User: A tryptophan in a loop marks the site on this target, a carbohydrate-binding domain-containing protein from Bacteroidales.

Target: MHLFRLTAASCNPLATNQIIIVIMDIERILKTRENAIYYGIGEYQKDCFGWVGGNAPACFDDKYLSDKDNLYFYLTFQNPLNPNKQISIFTPEFDVALEYNTYPDCKLLLVEHELSSQSKSDRYKHPEIDEIYSIYEMSTEKDMPEKNCAIKFGGNVMPIQWGLDNDGKVVKDGNSFIFQINEICMKDISVFMAGCIYVYGKIEGNKVTNPFVAYWEYS

Starting minibinder, 69 residues: SKMKKVEQQEKNKREIFDFYKKAGNKKKLKRFLKVDIHQLKQLLARGIKSEADEIFYKVLIKNIGLVLS

Co-folded model of the target and the binder:
């Protein structure tokens, strides 16, 4: 039996009683790392702020994300440390993402932004993703290195490439692991070859600043 | 436990590969070759320094050969 958060992680923007005061213990998830927040995917829910595939959040309709690379939307979810914000991940096409998959040259883009529903525009829709799934918080519990989940926020980083230590320089530069995305848990989506995306940032007091995608791995 | 995670991901990678091979999806199949070559380059750049590295090198060469067949 694992500790469950008292707050519901429902993605229903039409019901304000489902915007739950998140009781966060940043100490246990990002400092001691004895706990992690685990996310799953399910049938798409139109009124939530977490999804993989489909169109990007509408707040991107008028924004330029890159002047050199075509970027495509991958996923978004509500920031568990600041529930008034969303985290969105964009990727260039596969060959560029692969060539530039390691810190400091990783070209996956993370944007933290105000809550926004899915756009009606397919401007950033990923051409290789036909599906859309909602992302929902399953639990906050003891960090379990072998637990498969769509997103693990906090806890200890779990690399999938044995022996390559892709995080050495990013840690040396003073960044800490924040969360990882595990594509193996994304059903039929296969943009990163069932790999994992690793987000790092700086832990300053009770918040994370400057989160970014540090690297991604494949088997 | 790290070995069990690697083994499970290798199994899932093989299932996805077989799915795309049966479907004739040449673009996705070429990606398996691209990632294996990319990983080999990373290993060689770091250096083969242990018996585990040698085993890993041999696995990559075998996997590249399987994709090319």

How do they meet?

Reply: The binder's first helix lies against that tryptophan, Trp162. Its second covers the target's hydrophobic Phe94, Leu98, Met193 and Tyr218, flanked by acidic Asp95 and Glu128. All structures and outcomes here are computed predictions, untested by experiment.

User: What happens with binder mutations Lys2 to Glu, Lys5 to Leu, Arg31 to Lys and Phe56 to Leu?

Reply: This mutant is far more likely to bind, by the model, and becomes the template for further mutations. Lys31 keeps arginine's packing and salt bridge to target Glu128, adding hydrogen bonds to the backbone of Ser190 and Val191. Leu5 trades contacts with target Asn148 and Met158 for packing along Pro159 to Trp162. No single mutation can be credited.

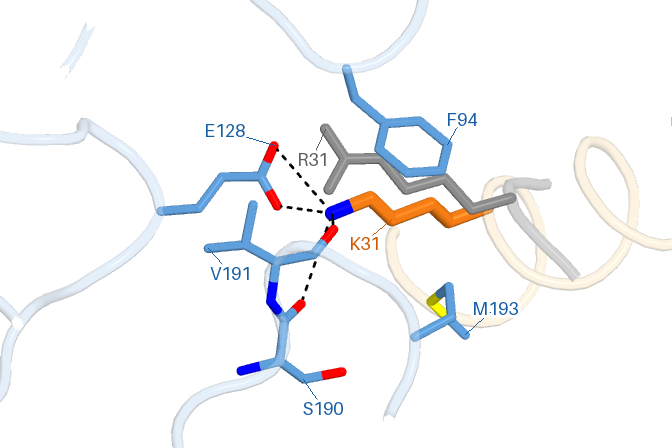
Arg31 to Lys, with the old side chain gray, the new one orange, and target residues including Glu128, Ser190 and Val191 blue. These views use one predicted model apiece and draw its polar contacts as dashes; the text follows the consensus of the predictions, so the two can differ.

User: And changing Leu5 back to Lys?

Reply: That is expected to enhance affinity, so it joins the template. Lysine rests against target Trp162 and hydrogen-bonds to the backbone of Pro159 and Gln161. Its long chain and terminal amine probably suit both the ring and the loop's carbonyls.

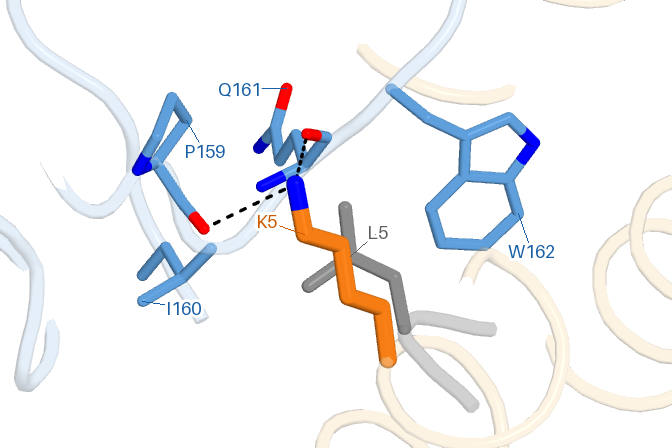
Leu5 to Lys beside target Pro159, Gln161 and Trp162.

User: What about Gln9 to Asn, also in the first helix?

Reply: Binding becomes far less likely, by the model, and Gln9 stays. Glutamine hydrogen-bonds to the backbone of target Tyr218. Asparagine, one carbon shorter, apparently cannot reach and only grazes the target.

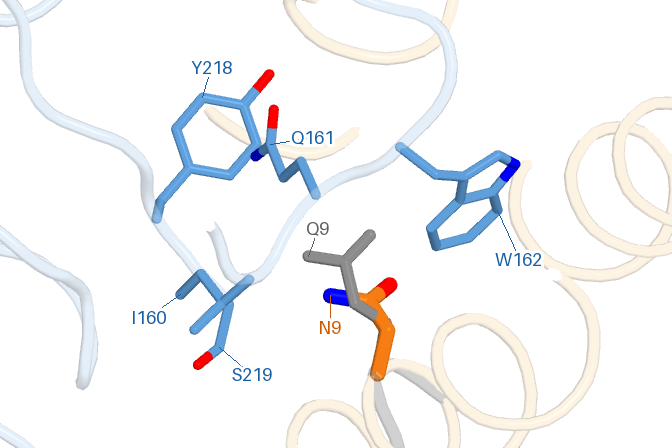
Gln9 to Asn near target Trp162, Tyr218 and Ser219.

User: Glu2 to Ile, Tyr20 to His, Lys31 to Tyr and Phe32 to Ile?

Reply: Expected affinity is about unchanged, so the template stands. His20 preserves a hydrogen bond to target Ser190. Tyr31 still lies against target Phe94 and Met193 but lacks lysine's polar contacts, and Ile32 hardly reaches Met193. A new salt bridge from binder Lys27 to target Glu128 may compensate.

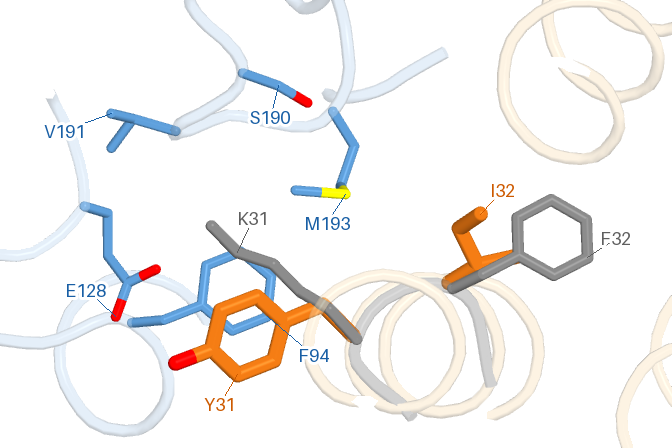
Lys31 to Tyr and Phe32 to Ile, with target Phe94, Glu128 and Met193.

User: How about Glu2 to Gln, Val6 to Thr, Val35 to Ile and Arg46 to Lys?

Reply: Together they are expected to reduce affinity greatly, and are dropped. Ile35 adds contact with target Leu98, but positions 2 and 6 loosen from Trp162, and position 46 from Gly163. The binder's Lys5 and Gln9 also lose their hydrogen bonds. A weaker hold on the tryptophan loop is a plausible cause.

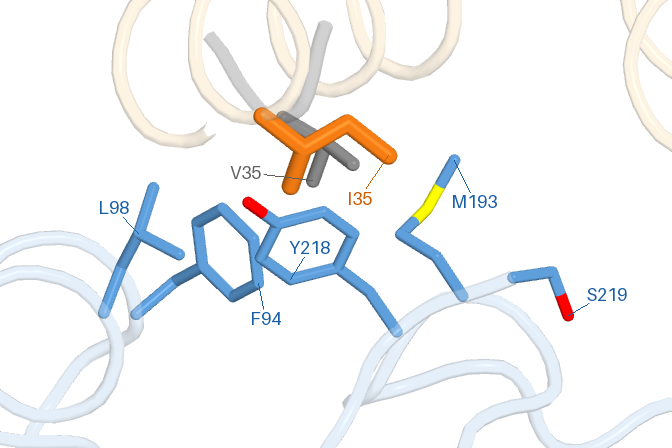
Val35 to Ile among target Phe94, Leu98, Met193 and Tyr218.

User: Val6 to Leu, Tyr20 to Gln, Ala52 to Val and Asp53 to Tyr?

Reply: By the model, this mutant is much less likely to bind, and it is set aside. The binder shifts, and none of the four new residues keeps steady contact. Val6 and the third helix's Ala52 and Asp53 all meet target Trp162 in the template, so bulkier replacements may not fit around it.

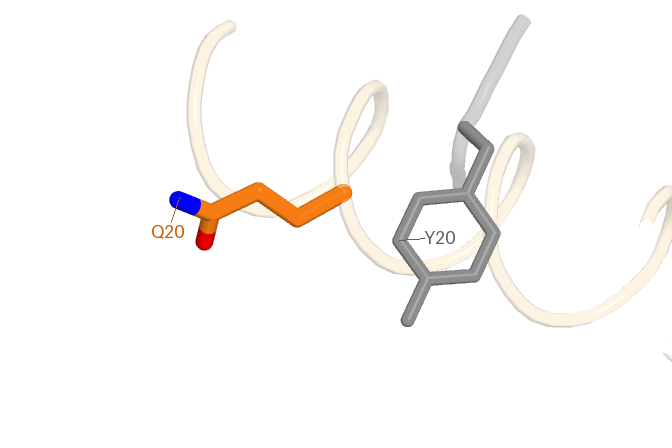
Tyr20 to Gln, with the old binder overlaid on the new pose and no target residue near enough to draw.

User: What do Val6 to Glu, Gln9 to Tyr and Asn12 to Pro do?

Reply: They are expected to reduce affinity sharply, leaving the template as it is. Tyr9 reaches target Trp162, but Glu6 leaves that ring, and the hydrogen bonds from binder positions 5, 9 and 12 disappear. Proline may also distort the first helix.

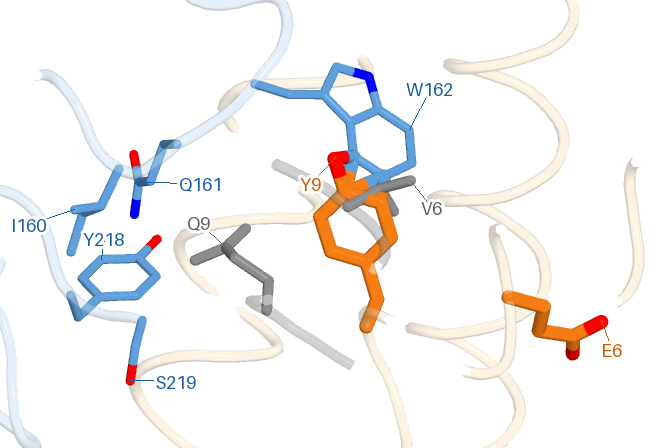
Gln9 to Tyr and Val6 to Glu near target Trp162, Tyr218 and Ser219.

User: And Lys5 to Val alone?

Reply: The model makes binding far less likely, so lysine remains. Valine loses both the hydrogen bonds to the target loop and the packing against Trp162. It is probably too short, and its branching also suits helices poorly.

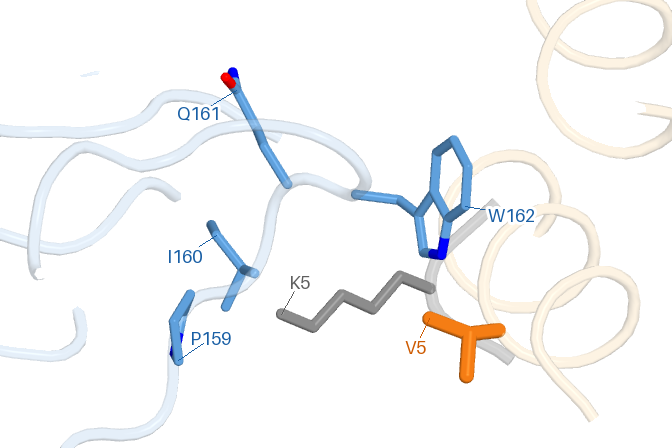
Lys5 to Val beside target Pro159 through Trp162.

User: Gln8 to Arg, Gln9 to Leu and Asp36 to Asn?

Reply: This mutant is expected to enhance affinity and becomes the template. Arg8 forms a salt bridge with target Glu146, where glutamine has no lasting contact. Leu9 exchanges a hydrogen bond for packing against target Trp162 and Ser219, while Asn36 stays off the interface. Either new interaction could contribute, but neither is isolated.

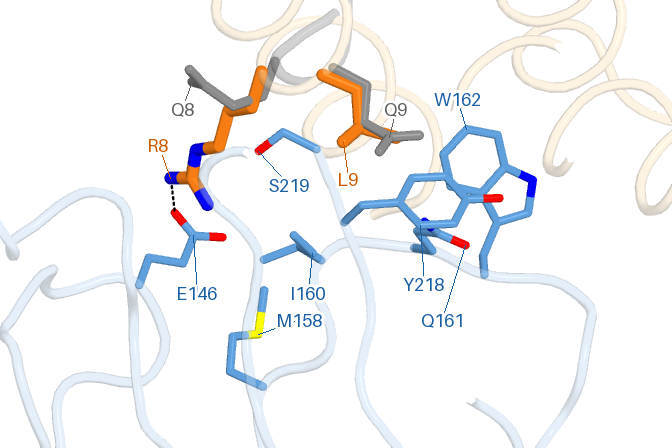
Gln9 to Leu and Gln8 to Arg, with target Glu146, Trp162 and Ser219.

User: What about Lys5 to Met?

Reply: It is about as likely to bind, by the model, and the template keeps lysine. Methionine gives up the hydrogen bonds but lies along target Pro159 to Trp162. Since leucine and valine both fare worse than lysine, reach seems to matter more than charge.

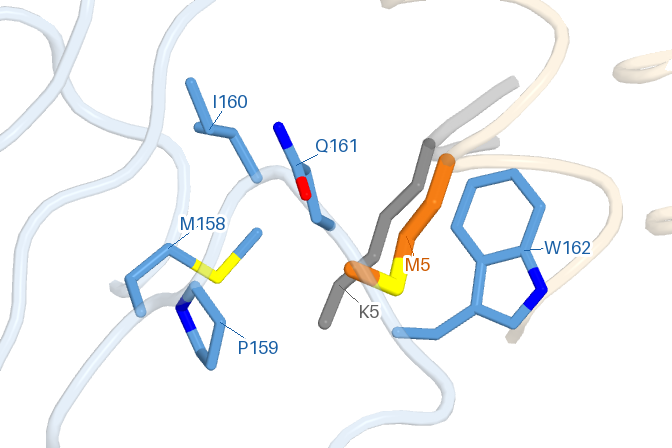
Lys5 to Met alongside target Met158 through Trp162.

User: Lys28 to Arg, Lys31 to Val, His38 to Phe and Asp53 to Trp?

Reply: A large reduction in affinity is expected, and none is kept. The binder cannot be placed reliably, so its new contacts are unknown. In the template, both lysines pair with target Glu128, His38 hydrogen-bonds to Leu98 and Tyr218, and Asp53 to Trp162. Disturbing these polar anchors together may be too costly.

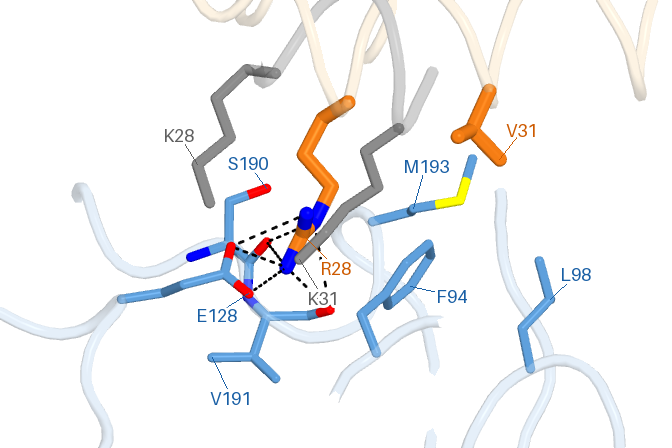
Lys28 to Arg and Lys31 to Val, with target Phe94, Glu128 and Met193.

User: How does Asn12 to Tyr fare?

Reply: Expected affinity stays about level, and so Asn12 remains. Tyrosine swaps a hydrogen bond with target Ser219 for packing against Ile184, while binder Arg8 loses its salt bridge. Gains and losses may cancel.

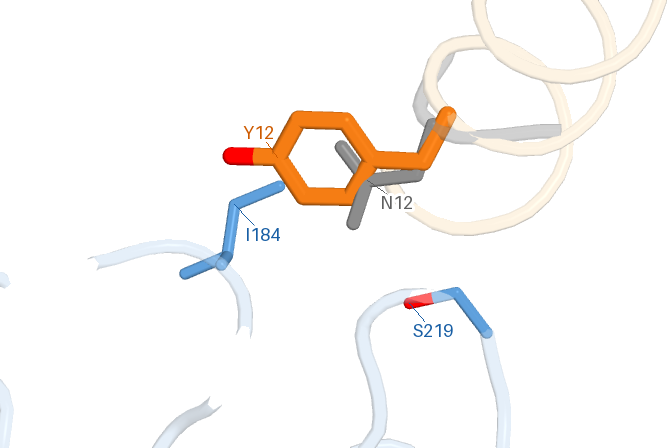
Asn12 to Tyr near target Ile184 and Ser219.

User: Glu2 to Arg, Lys4 to Leu, Lys34 to Asp and Val35 to Ile?

Reply: This combination is much less likely to bind, by the model, and is discarded. Leu4 forfeits a salt bridge to target Glu146, and Asp34 replaces another with a like charge beside Asp95, probably repelling it. Binder Lys5 also loses its hydrogen bonds.

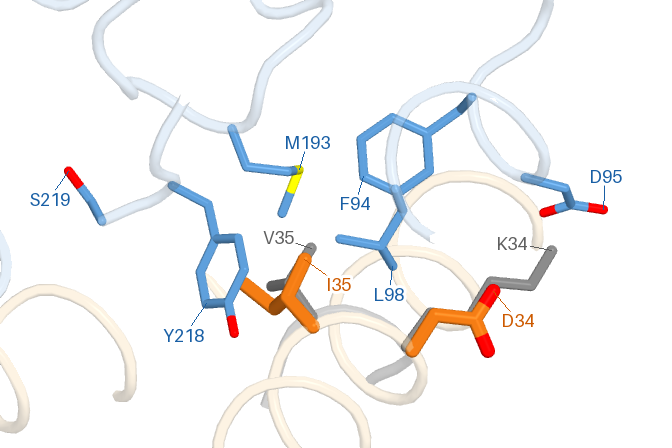
Val35 to Ile and Lys34 to Asp, with target Asp95, Leu98 and Tyr218.

User: And Glu2 to Leu?

Reply: No real change in affinity is expected, so the template holds. Either side chain rests against target Trp162, suggesting that this contact does not need a charge.

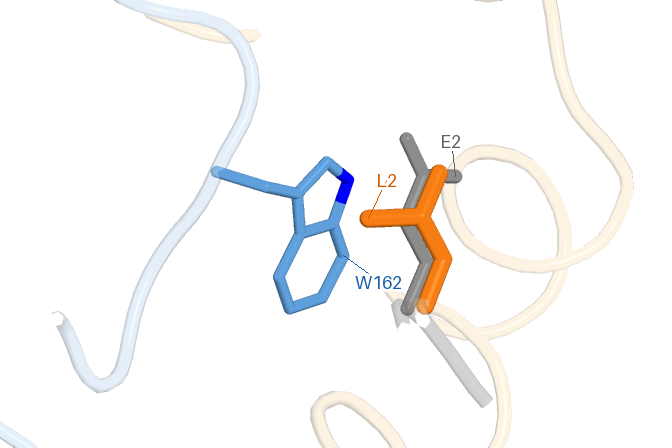
Glu2 to Leu beside target Trp162.

User: Lys4 to Ile, Arg46 to Gln, Ala52 to Asp and Leu56 to Tyr?

Reply: These are expected to reduce affinity greatly and are not adopted. Gln46 gains a hydrogen bond to the backbone of target Gly163, but Ile4 cannot pair with Glu146, and binder Lys5 again loses its hydrogen bonds. Asp52 and Tyr56 still touch target Trp162, though burying a charge there may be costly.

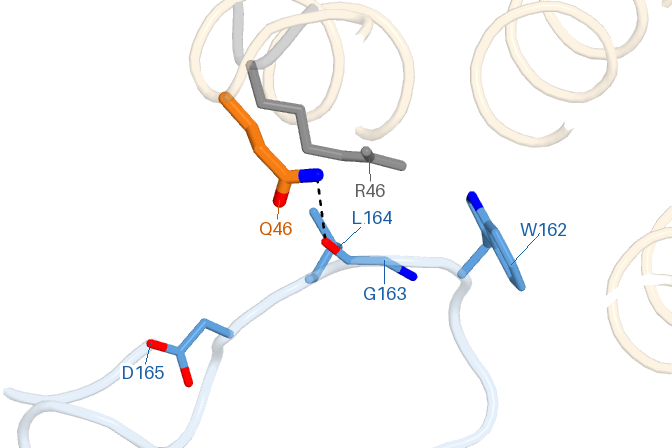
Arg46 to Gln near target Gly163 and Leu164.

User: Which design comes out best?

Reply: The template carrying Glu2, Arg8, Leu9, Lys31, Asn36 and Leu56. By the model, it is far more likely to bind than the start, with a confidently predicted interface.

Its sequence: SEMKKVERLEKNKREIFDFYKKAGNKKKLKKFLKVNIHQLKQLLARGIKSEADEILYKVLIKNIGLVLS

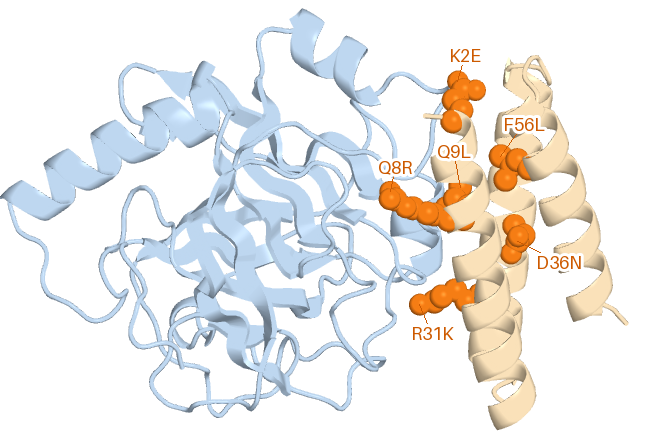
The final complex, with the target pale blue, the binder pale orange and side chains that differ from the start as orange spheres.

User: What does this target want from a binder?

Reply: The predictions favor surrounding target Trp162 with a long lysine or methionine at binder position 5, leucine at 9, compact Val6 and Ala52, and hydrogen-bonding Asp53. On the second helix, Lys31, Val35 and His38 cover the hydrophobic patch. Positive side chains face the target's acids: positions 4 and 8 at Glu146, 28 and 31 at Glu128, and 34 at Asp95. Binder positions 2 and 12 tolerate some variety.

The clearest things to avoid are short side chains at 5 and 9. On the weaker evidence of combined mutations, the predictions also disfavor bulk or polarity at 6 and 52, proline in the first helix, and an acid at 34.